# Fitting a helical minibinder to a Rieske domain protein

A surface made largely of β-strands poses a mixed chemical problem. A binder has to cover exposed nonpolar side chains while providing partners for any backbone groups and charges that it cuts off from water. Here the surface belonged to a Rieske 2Fe-2S domain-containing protein from Actinomycetota, and the binder was a helical protein of 79 residues.

Target sequence: MSSESVRVNVEDVQREGRMELELGGRTVVVFAVDDRFVAYVDTCAHLGGPVCSQGSRHRFYTARVQQDGRVEPYFAPGGEVVIVCPWHGWEYDLNNGVSLADRTKSLKAATVTHDRDELVVSL

Starting binder: SLIRKLVKLMMKKIKEKGLKAKDHKYGDFGAILELFKDPEFQKELKKKLKESGVPKEKWAKIVAKAANKPEIRKHIREQ

The predicted pose of the binder on its target:
């Protein structure tokens, strides 16, 4: 079993939103999602596209009807956050890596542990 | 369906107003939030909701469902 790990500063990941790491000869991307951190191998389960390093993020909306009758959407706190592969538009739930296009498919997850002001990322 | 009519209205107005995906370090697109600040869009939205006959207590869920359709975020991304 591999014991290889890479350390990255929590504040840097929070500031950048995501950071690319090299781990076991693979590109792994660590994301800040609210107060949580997740990491995945940068390989779309469809055809291998750079989903994590180059994908677009999107948070799902919720909505309210205001007293004046306007309908206002807002980003749902703790709501679904997806990453969208730039090659063919496959979407993944960023919280667990599962494809929304085919729920039997998922990104390869890396383990992220919090050690004071650093994250320890391993495959 | 009503959801498809709302999706078409949203996509049309996003294009008309040139609303684009915003580069955000947390990755949120935000174009829908910007669209809904437009009083003319709110007027057209309310008109379509009223014409549909759907009770007002269901409007928020229907609008959120339309705004979350993948074709809208694809449309925004392609702007």
């Amino acid at each position: 079993m591999s014991s290889e790990s890479v350390r990255v500063n929590v504040e840097d990941v929070q500031r950048e939103g995501r950071m690319e790491l090299e781990l076991g000869g693979r590109t792994v991307v660590v994301f800040a999602v609210d107060d949580r951190f997740v990491a995945y191998v940068d390989t779309c389960a469809h055809l291998g596209g750079p989903v994590c390093s180059q994908g677009s993020r999107h948070r799902f909306y919720t909505a309210r009807v205001q007293q004046d009758g306007r309908v206002e959407p807002y980003f749902a706190p703790g709501g679904e956050v997806v990453i969208v592969c730039p090659w063919h538009g496959w979407e993944y739930d960023l919280n667990n890596g599962v494809s929304l296009a085919d729920r039997t498919k998922s990104l390869k997850a890396a383990t992220v542990t919090h050690d004071r002001d650093e994250l320890v990322v391993s495959l | 369906s009503l959801i498809r009519k709302l999706v078409k209205l949203m996509m049309k107005k996003i294009k008309e107003k040139g609303l684009k995906a915003k580069d955000h370090k947390y990755g949120d697109f935000g174009a829908i939030l910007e669209l809904f600040k437009d009083p003319e869009f709110q007027k057209e939205l309310k008109k379509k909701l009223k014409e549909s006959g759907v009770p007002k207590e269901k409007w928020a869920k229907i609008v959120a469902k339309a705004a979350n359709k993948p074709e809208i975020r694809k449309h925004i991304r392609e702007q």

All structures here were predicted, and every binding verdict was computed from their interfaces rather than measured. Each candidate was made by replacing binder residues in the current lead, the best design up to that point.

## 1. D28T and R77Q

The prediction for D28T with R77Q was better binding than for the starting design. In binder helix 2, D28 had only grazed target R57, H58 and F75, whereas T28 hydrogen-bonded to target E91. In helix 5, R77 had brushed target S56 and V84, whereas Q77 rested against target W90.

A hydroxyl plausibly suited the acidic partner better than a carboxylate would, but neither replacement was tested alone. The whole binder also shifted: its loop residues A21, K22 and K25 met target G89, H88 and S56, while its L33 left target Y61 and F75. This candidate became the current lead.

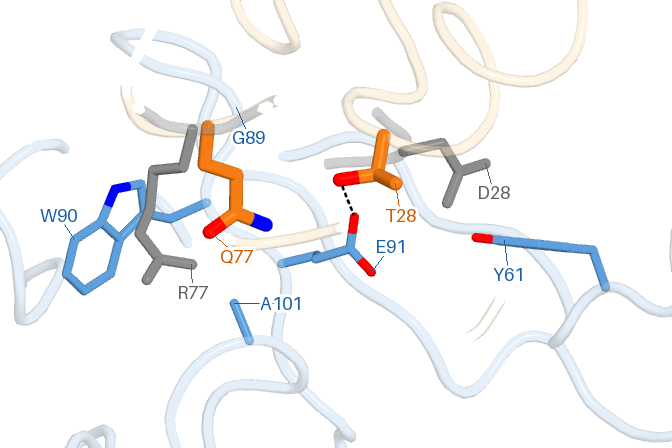
D28T and R77Q near target W90 and E91, with the old binder laid onto the new pose, old side chains in gray, new ones in orange and target residues in blue. Here and below, any dashes link polar atoms that lie close in one sampled model; some don't hold up in repeat predictions, and the text doesn't count them.

## 2. F29D

With F29D in place, predicted binding fell sharply. In helix 2, binder F29 had lain against target Y61, P73, Y74 and F75; with aspartate, no reliable pose emerged. A small charged group was probably a poor substitute for a ring on this largely nonpolar patch. F29 stayed.

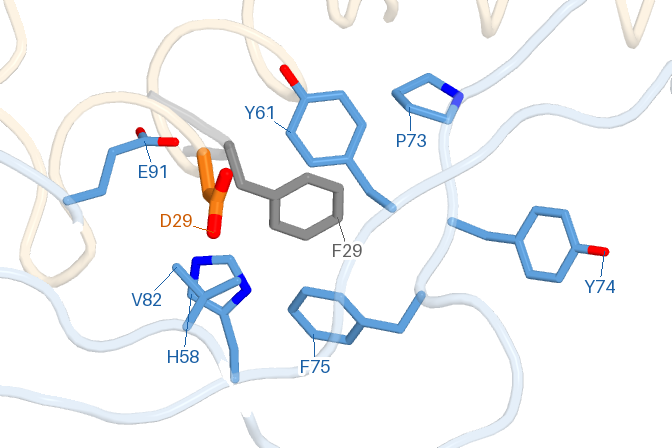
F29D near target Y61, P73, Y74 and F75, with the variant laid onto the earlier design's pose.

## 3. F29W

With F29W in place, modelled binding was far weaker than for the current lead. Tryptophan kept the phenylalanine's partners and added target H58, but binder Y26 lost target F75 and binder L33 lost target P73. The larger ring may have disturbed its neighbours' fit, and it was not kept.

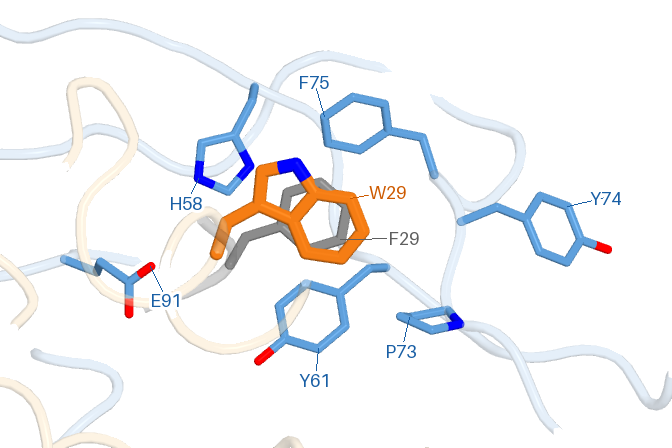
F29W among target H58, Y61, P73, Y74 and F75.

## 4. T28N

The computed consequence of T28N was weakened binding. Asparagine preserved the hydrogen bond to target E91 and also packed against that residue. Elsewhere, however, binder Y26, A64 and R73 lost contact with target F75, A63 and Y61, respectively. Threonine, which was retained, may have offered the same bond in a geometry that better suited the wider interface.

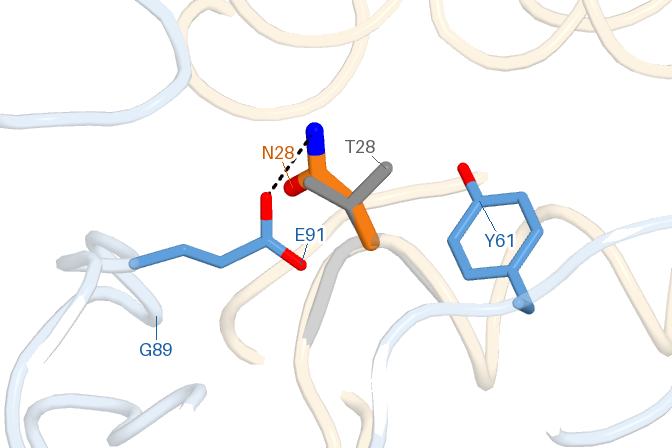
T28N near target Y61, G89 and E91.

## 5. F29Y and A67R

Following F29Y and A67R, the target was expected to be bound far less well than by the current lead. Binder F29 had occupied the aromatic patch, and the backbone of A67, in helix 4, had hydrogen-bonded to target Y61. The candidate could not be placed with confidence, so contacts could not show whether the added hydroxyl, the bulky cation or both were responsible. Both were dropped.

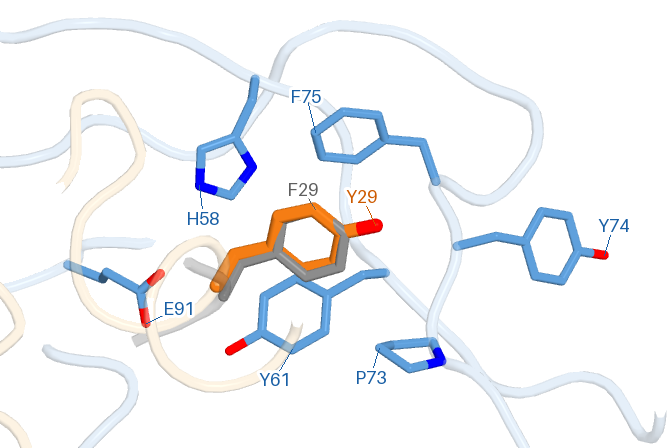
F29Y near target Y61, P73, Y74 and F75.

## 6. W59V and N68V

As a result of W59V and N68V, both in helix 4, predicted affinity decreased greatly. V59 settled against target V65, which W59 had only skimmed. V68 touched target F60 and Y61, but could not reproduce the asparagine's hydrogen bond to the backbone of target Y61. Losing that bond was a plausible cost, although removing the large tryptophan may also have mattered. The lead was unchanged.

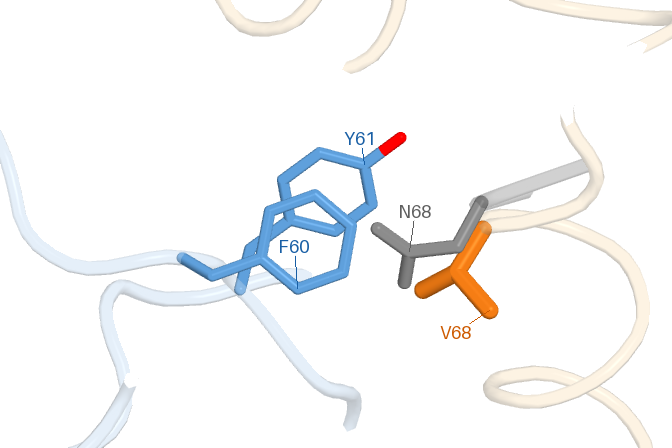
N68V beside target F60 and Y61.

## 7. P70D

For P70D, the computed call was far worse binding. In helix 5, binder P70 had rested on target A101, and the aspartate variant had no dependable pose. The replacement may have hurt by bringing charge to a nonpolar contact or by releasing proline's constraint on the backbone. Proline was kept.

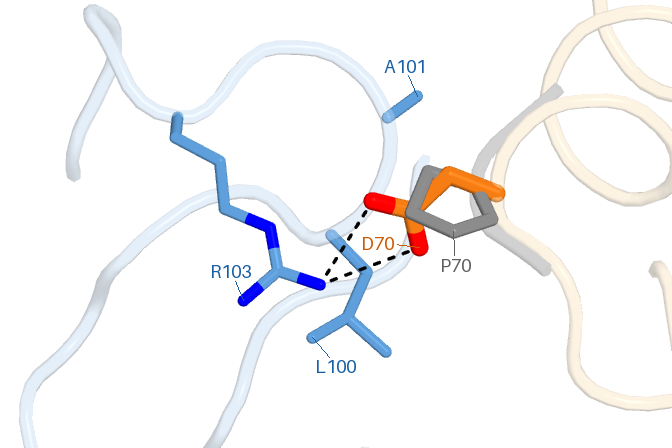
P70D near target L100, A101 and R103.

## 8. K22E

With K22E in place, predicted binding stayed level. This binder loop position lay against target H88 as either lysine or glutamate. Tolerance of a charge reversal suggested that the contact depended little on the charged tip. The lead kept K22.

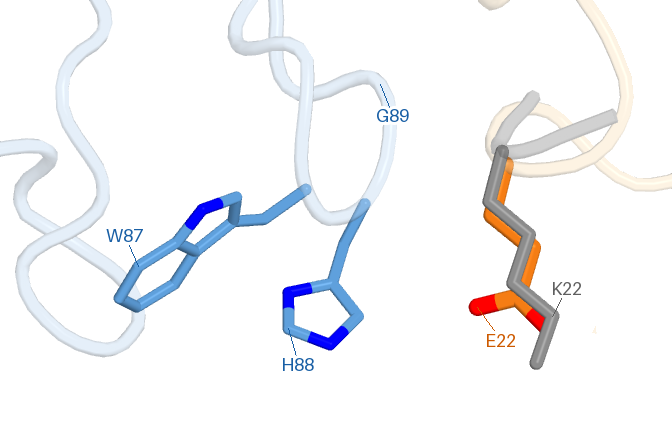
K22E near target W87, H88 and G89.

## 9. L33K

With L33K in place, modelled binding was stronger than for the current lead. In helix 2, L33 had packed against target P73, whereas K33 hardly reached it, so the contacts did not explain the gain. Possibly the earlier shift in pose had left this position at the rim, where a water-compatible side chain was more suitable. This candidate became the current lead, carrying D28T, L33K and R77Q.

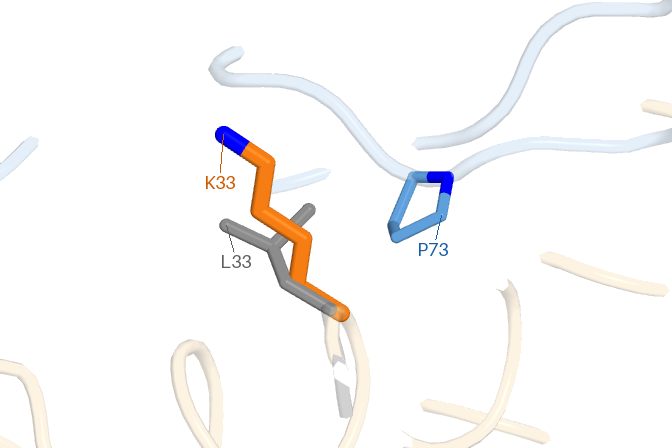
L33K beside target P73.

## 10. K37E

The predicted consequence of K37E was weakened binding. Neither residue at this helix 2 position made a lasting contact with the target, leaving no direct explanation. Charge reversal can act through longer-range electrostatics or through the binder's own fold. K37 was retained.

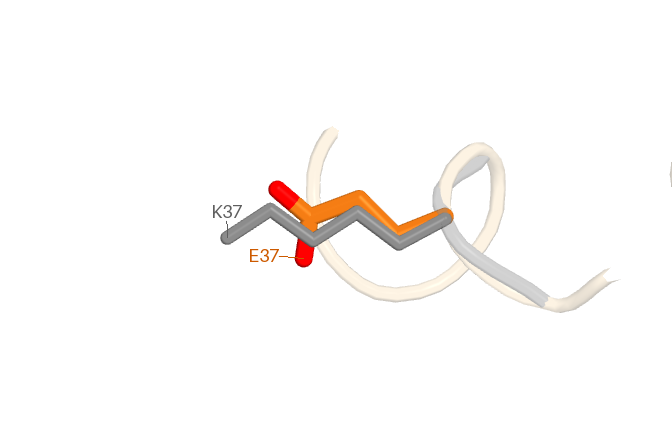
K37E, with no target residue close enough to be drawn.

## 11. K56R

Following K56R, the target was expected to be bound about as well as by the current lead. In helix 4, K56 had lightly touched target V65 and G69. Arginine lay against target V65 and hydrogen-bonded to the backbone of target Q66 and Q67. The cost of dehydrating and ordering a flexible side chain may have cancelled these gains, and it was not adopted.

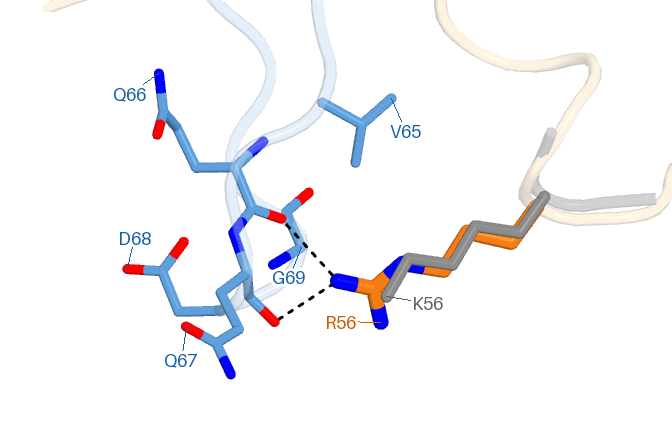
K56R near target V65, Q66 and Q67.

## 12. T28A and A64V

As a result of T28A and A64V, computed affinity dropped steeply. Alanine gave up the threonine's hydrogen bond to target E91. In helix 4, V64 still met target T62 and A63, but binder N68 lost its bond to the backbone of target Y61, and binder I32 left target P73. The missing hydroxyl, the added bulk or both could have been responsible. Neither replacement was carried forward.

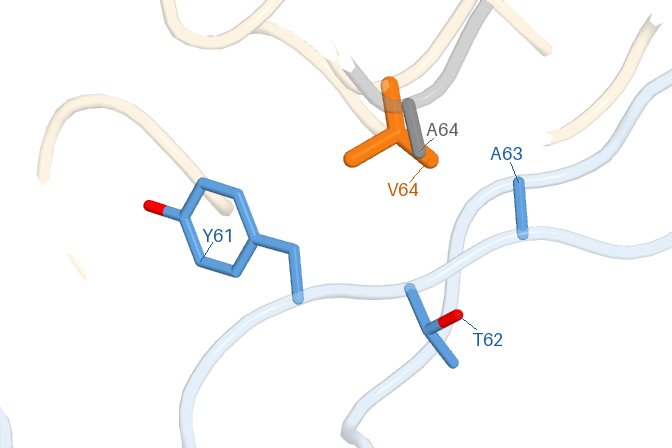
A64V beside target Y61, T62 and A63.

## 13. A67M

For A67M, the prediction was no real difference in binding. Binder A67 had contributed a backbone hydrogen bond to target Y61, while methionine spread across target Y61, T62, A63 and P73. Binder V63 also took over from A64 in touching target A63. There appeared to be room for a flexible nonpolar chain but no net benefit, so A67 stayed.

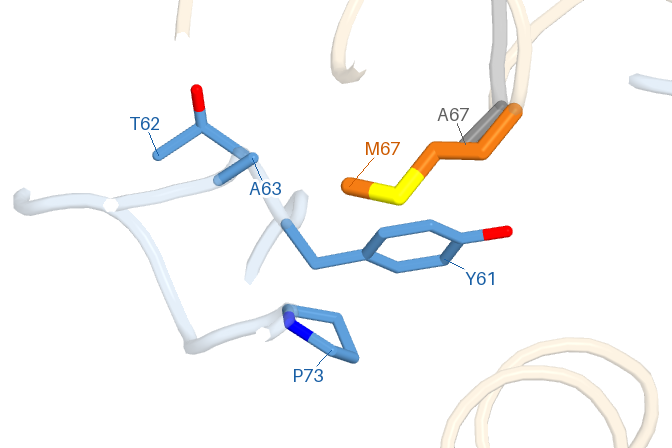
A67M near target Y61, T62, A63 and P73.

## 14. F29Y and N68H

With F29Y and N68H in place, predicted binding fell a long way. Binder H68 kept the bond to the backbone of target Y61. Binder Y29 remained on the aromatic patch but lost target Y74, and its neighbours Y26 and I32 lost target F75 and P73. Both candidates containing F29Y had now fared badly, casting suspicion on the hydroxyl without isolating it. The lead stood.

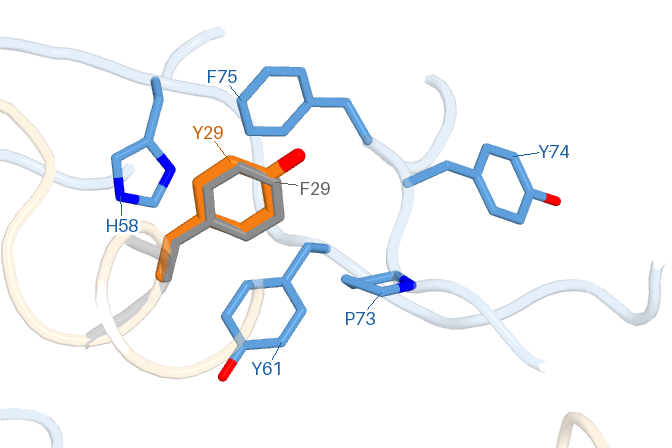
F29Y among target H58, Y61, P73, Y74 and F75.

## 15. A67M and E78N

With A67M and E78N in place, modelled binding was about the same as for the current lead. Methionine repeated its earlier packing. In helix 5, N78 hydrogen-bonded to target W90, where E78 had had no stable partner. Since A67M alone had been neutral, the new bond apparently added little, and the pair was not adopted.

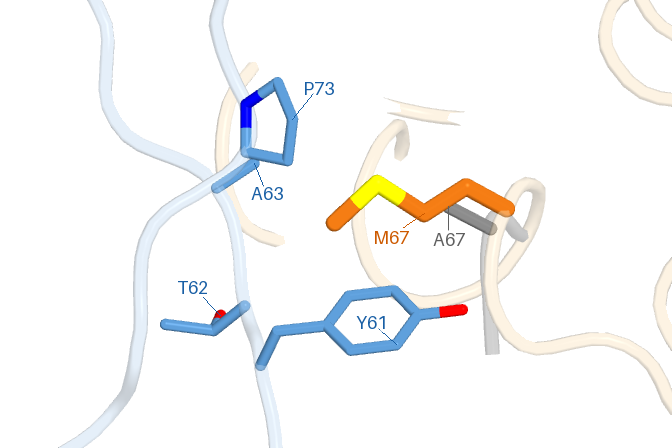
A67M alongside target Y61, T62, A63 and P73.

## 16. A64Y

The computed consequence of A64Y was greatly weakened binding. Alanine had sat against target T62 and A63, whereas tyrosine met target Y61 and T62. Binder N68 lost its hydrogen bond to the target backbone, as it had in the candidate containing A64V, and binder Y26 and P70 lost target F75 and A101. This single replacement suggested that helix 4 needed a small residue here to approach the strand. A64 remained.

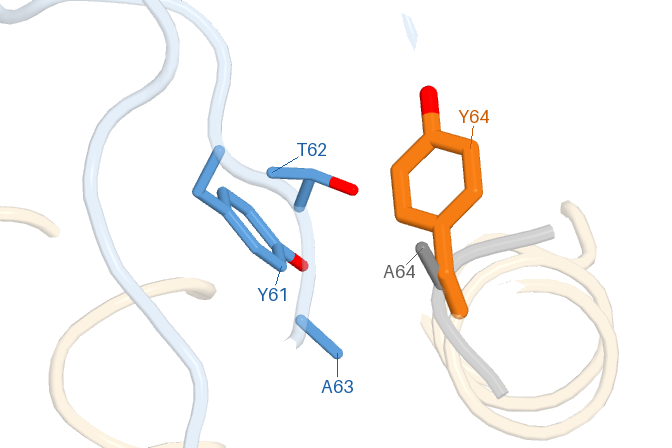
A64Y beside target Y61, T62 and A63.

## 17. A67G and R73V

Following A67G and R73V, the target was expected to be bound less well than by the current lead. Glycine preserved the backbone bond to target Y61. In helix 5, V73 kept the arginine's contacts with target L100 and A101, but lost target Y61 and the salt bridge to target E91. That lost charge pair was a likely contributor, though glycine could also have loosened helix 4. Both were set aside.

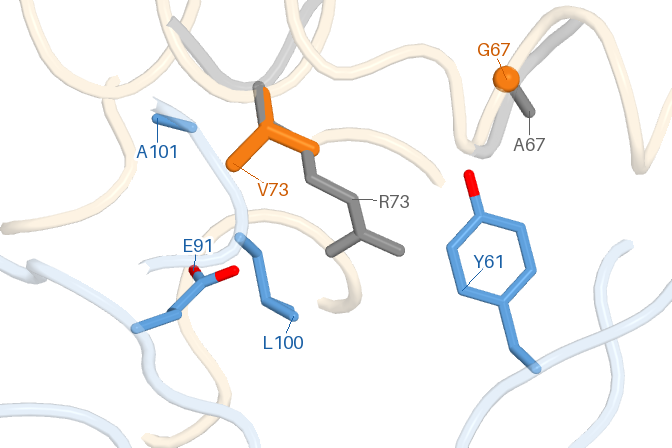
R73V and A67G near target Y61, E91, L100 and A101.

## 18. K33L and P70A

As a result of K33L and P70A, predicted affinity decreased sharply. Leucine returned to target P73, and alanine, like proline, touched target A101. Binder Y26 and R73, however, lost their packing against target F75 and E91. Undoing the favorable L33K probably explained part of the drop, and losing proline's rigidity may have deepened it. The lead kept K33 and P70.

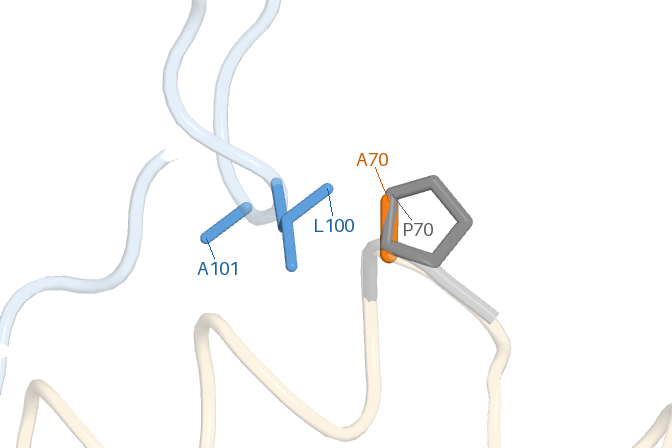
P70A beside target L100 and A101.

## 19. K46Q and H75F

For K46Q with H75F, the computed call was essentially unchanged binding. In helix 3, Q46 rested on target G69, where lysine had only brushed target D68 and G69. Binder position 75, in helix 5, made no persistent contact with either side chain. Both sites seemed peripheral, and neither replacement was kept.

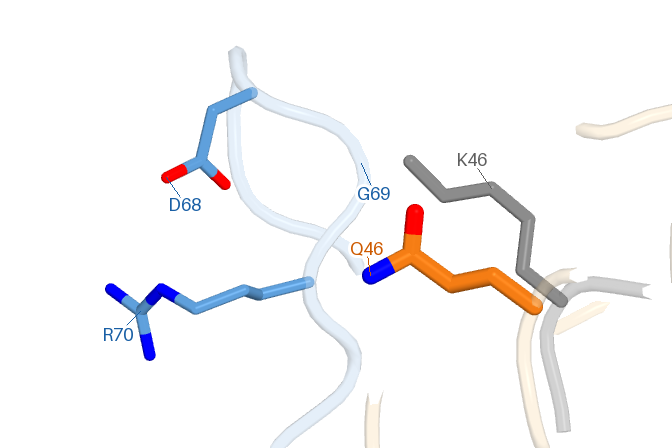
K46Q near target D68, G69 and R70.

## What the predictions favored

The best design overall was candidate 9, carrying D28T, L33K and R77Q. Its interface was confidently modelled, and its predicted binding was far better than that of the starting design.

Final binder: SLIRKLVKLMMKKIKEKGLKAKDHKYGTFGAIKELFKDPEFQKELKKKLKESGVPKEKWAKIVAKAANKPEIRKHIQEQ

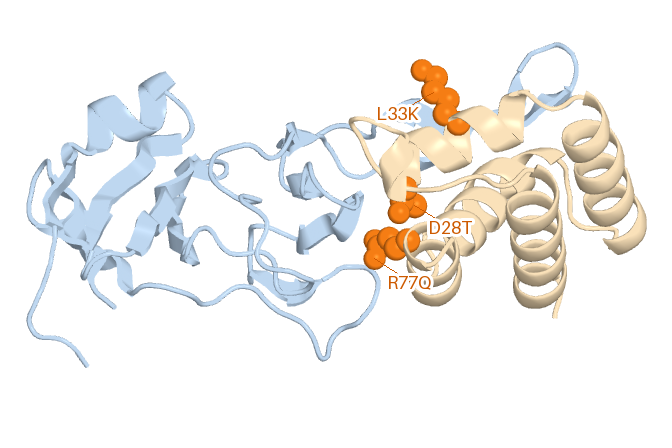
The whole final complex, with the target in pale blue, the binder in pale orange and side chains that differ from the start as orange spheres.

The predictions favored phenylalanine at binder position 29, covering target Y61, P73, Y74 and F75, with binder Y26, I32 and F36 extending the nonpolar contact. Along the target strand, they favored a small alanine at binder position 64 and a side chain at 68, such as asparagine, able to bond to the backbone of target Y61. Target E91 was best served by the hydroxyl of binder T28 and the positive charge of binder R73. Proline was preferred at binder position 70, and lysine at 33 and 37, while binder Q77 lay against target W90. The evidence for binder positions 68, 73 and 77 came only from paired replacements.

The predictions argued against acidic residues at binder positions 29, 37 and 70, a larger ring at 29, asparagine at 28 and bulk at 64. Extra contacts from binder positions 46, 56, 67 and 78 brought no clear gain, whereas every candidate that parted binder Y26 from target F75 fared worse. Preserving the fit of the central residues appeared to matter more than adding contacts around them.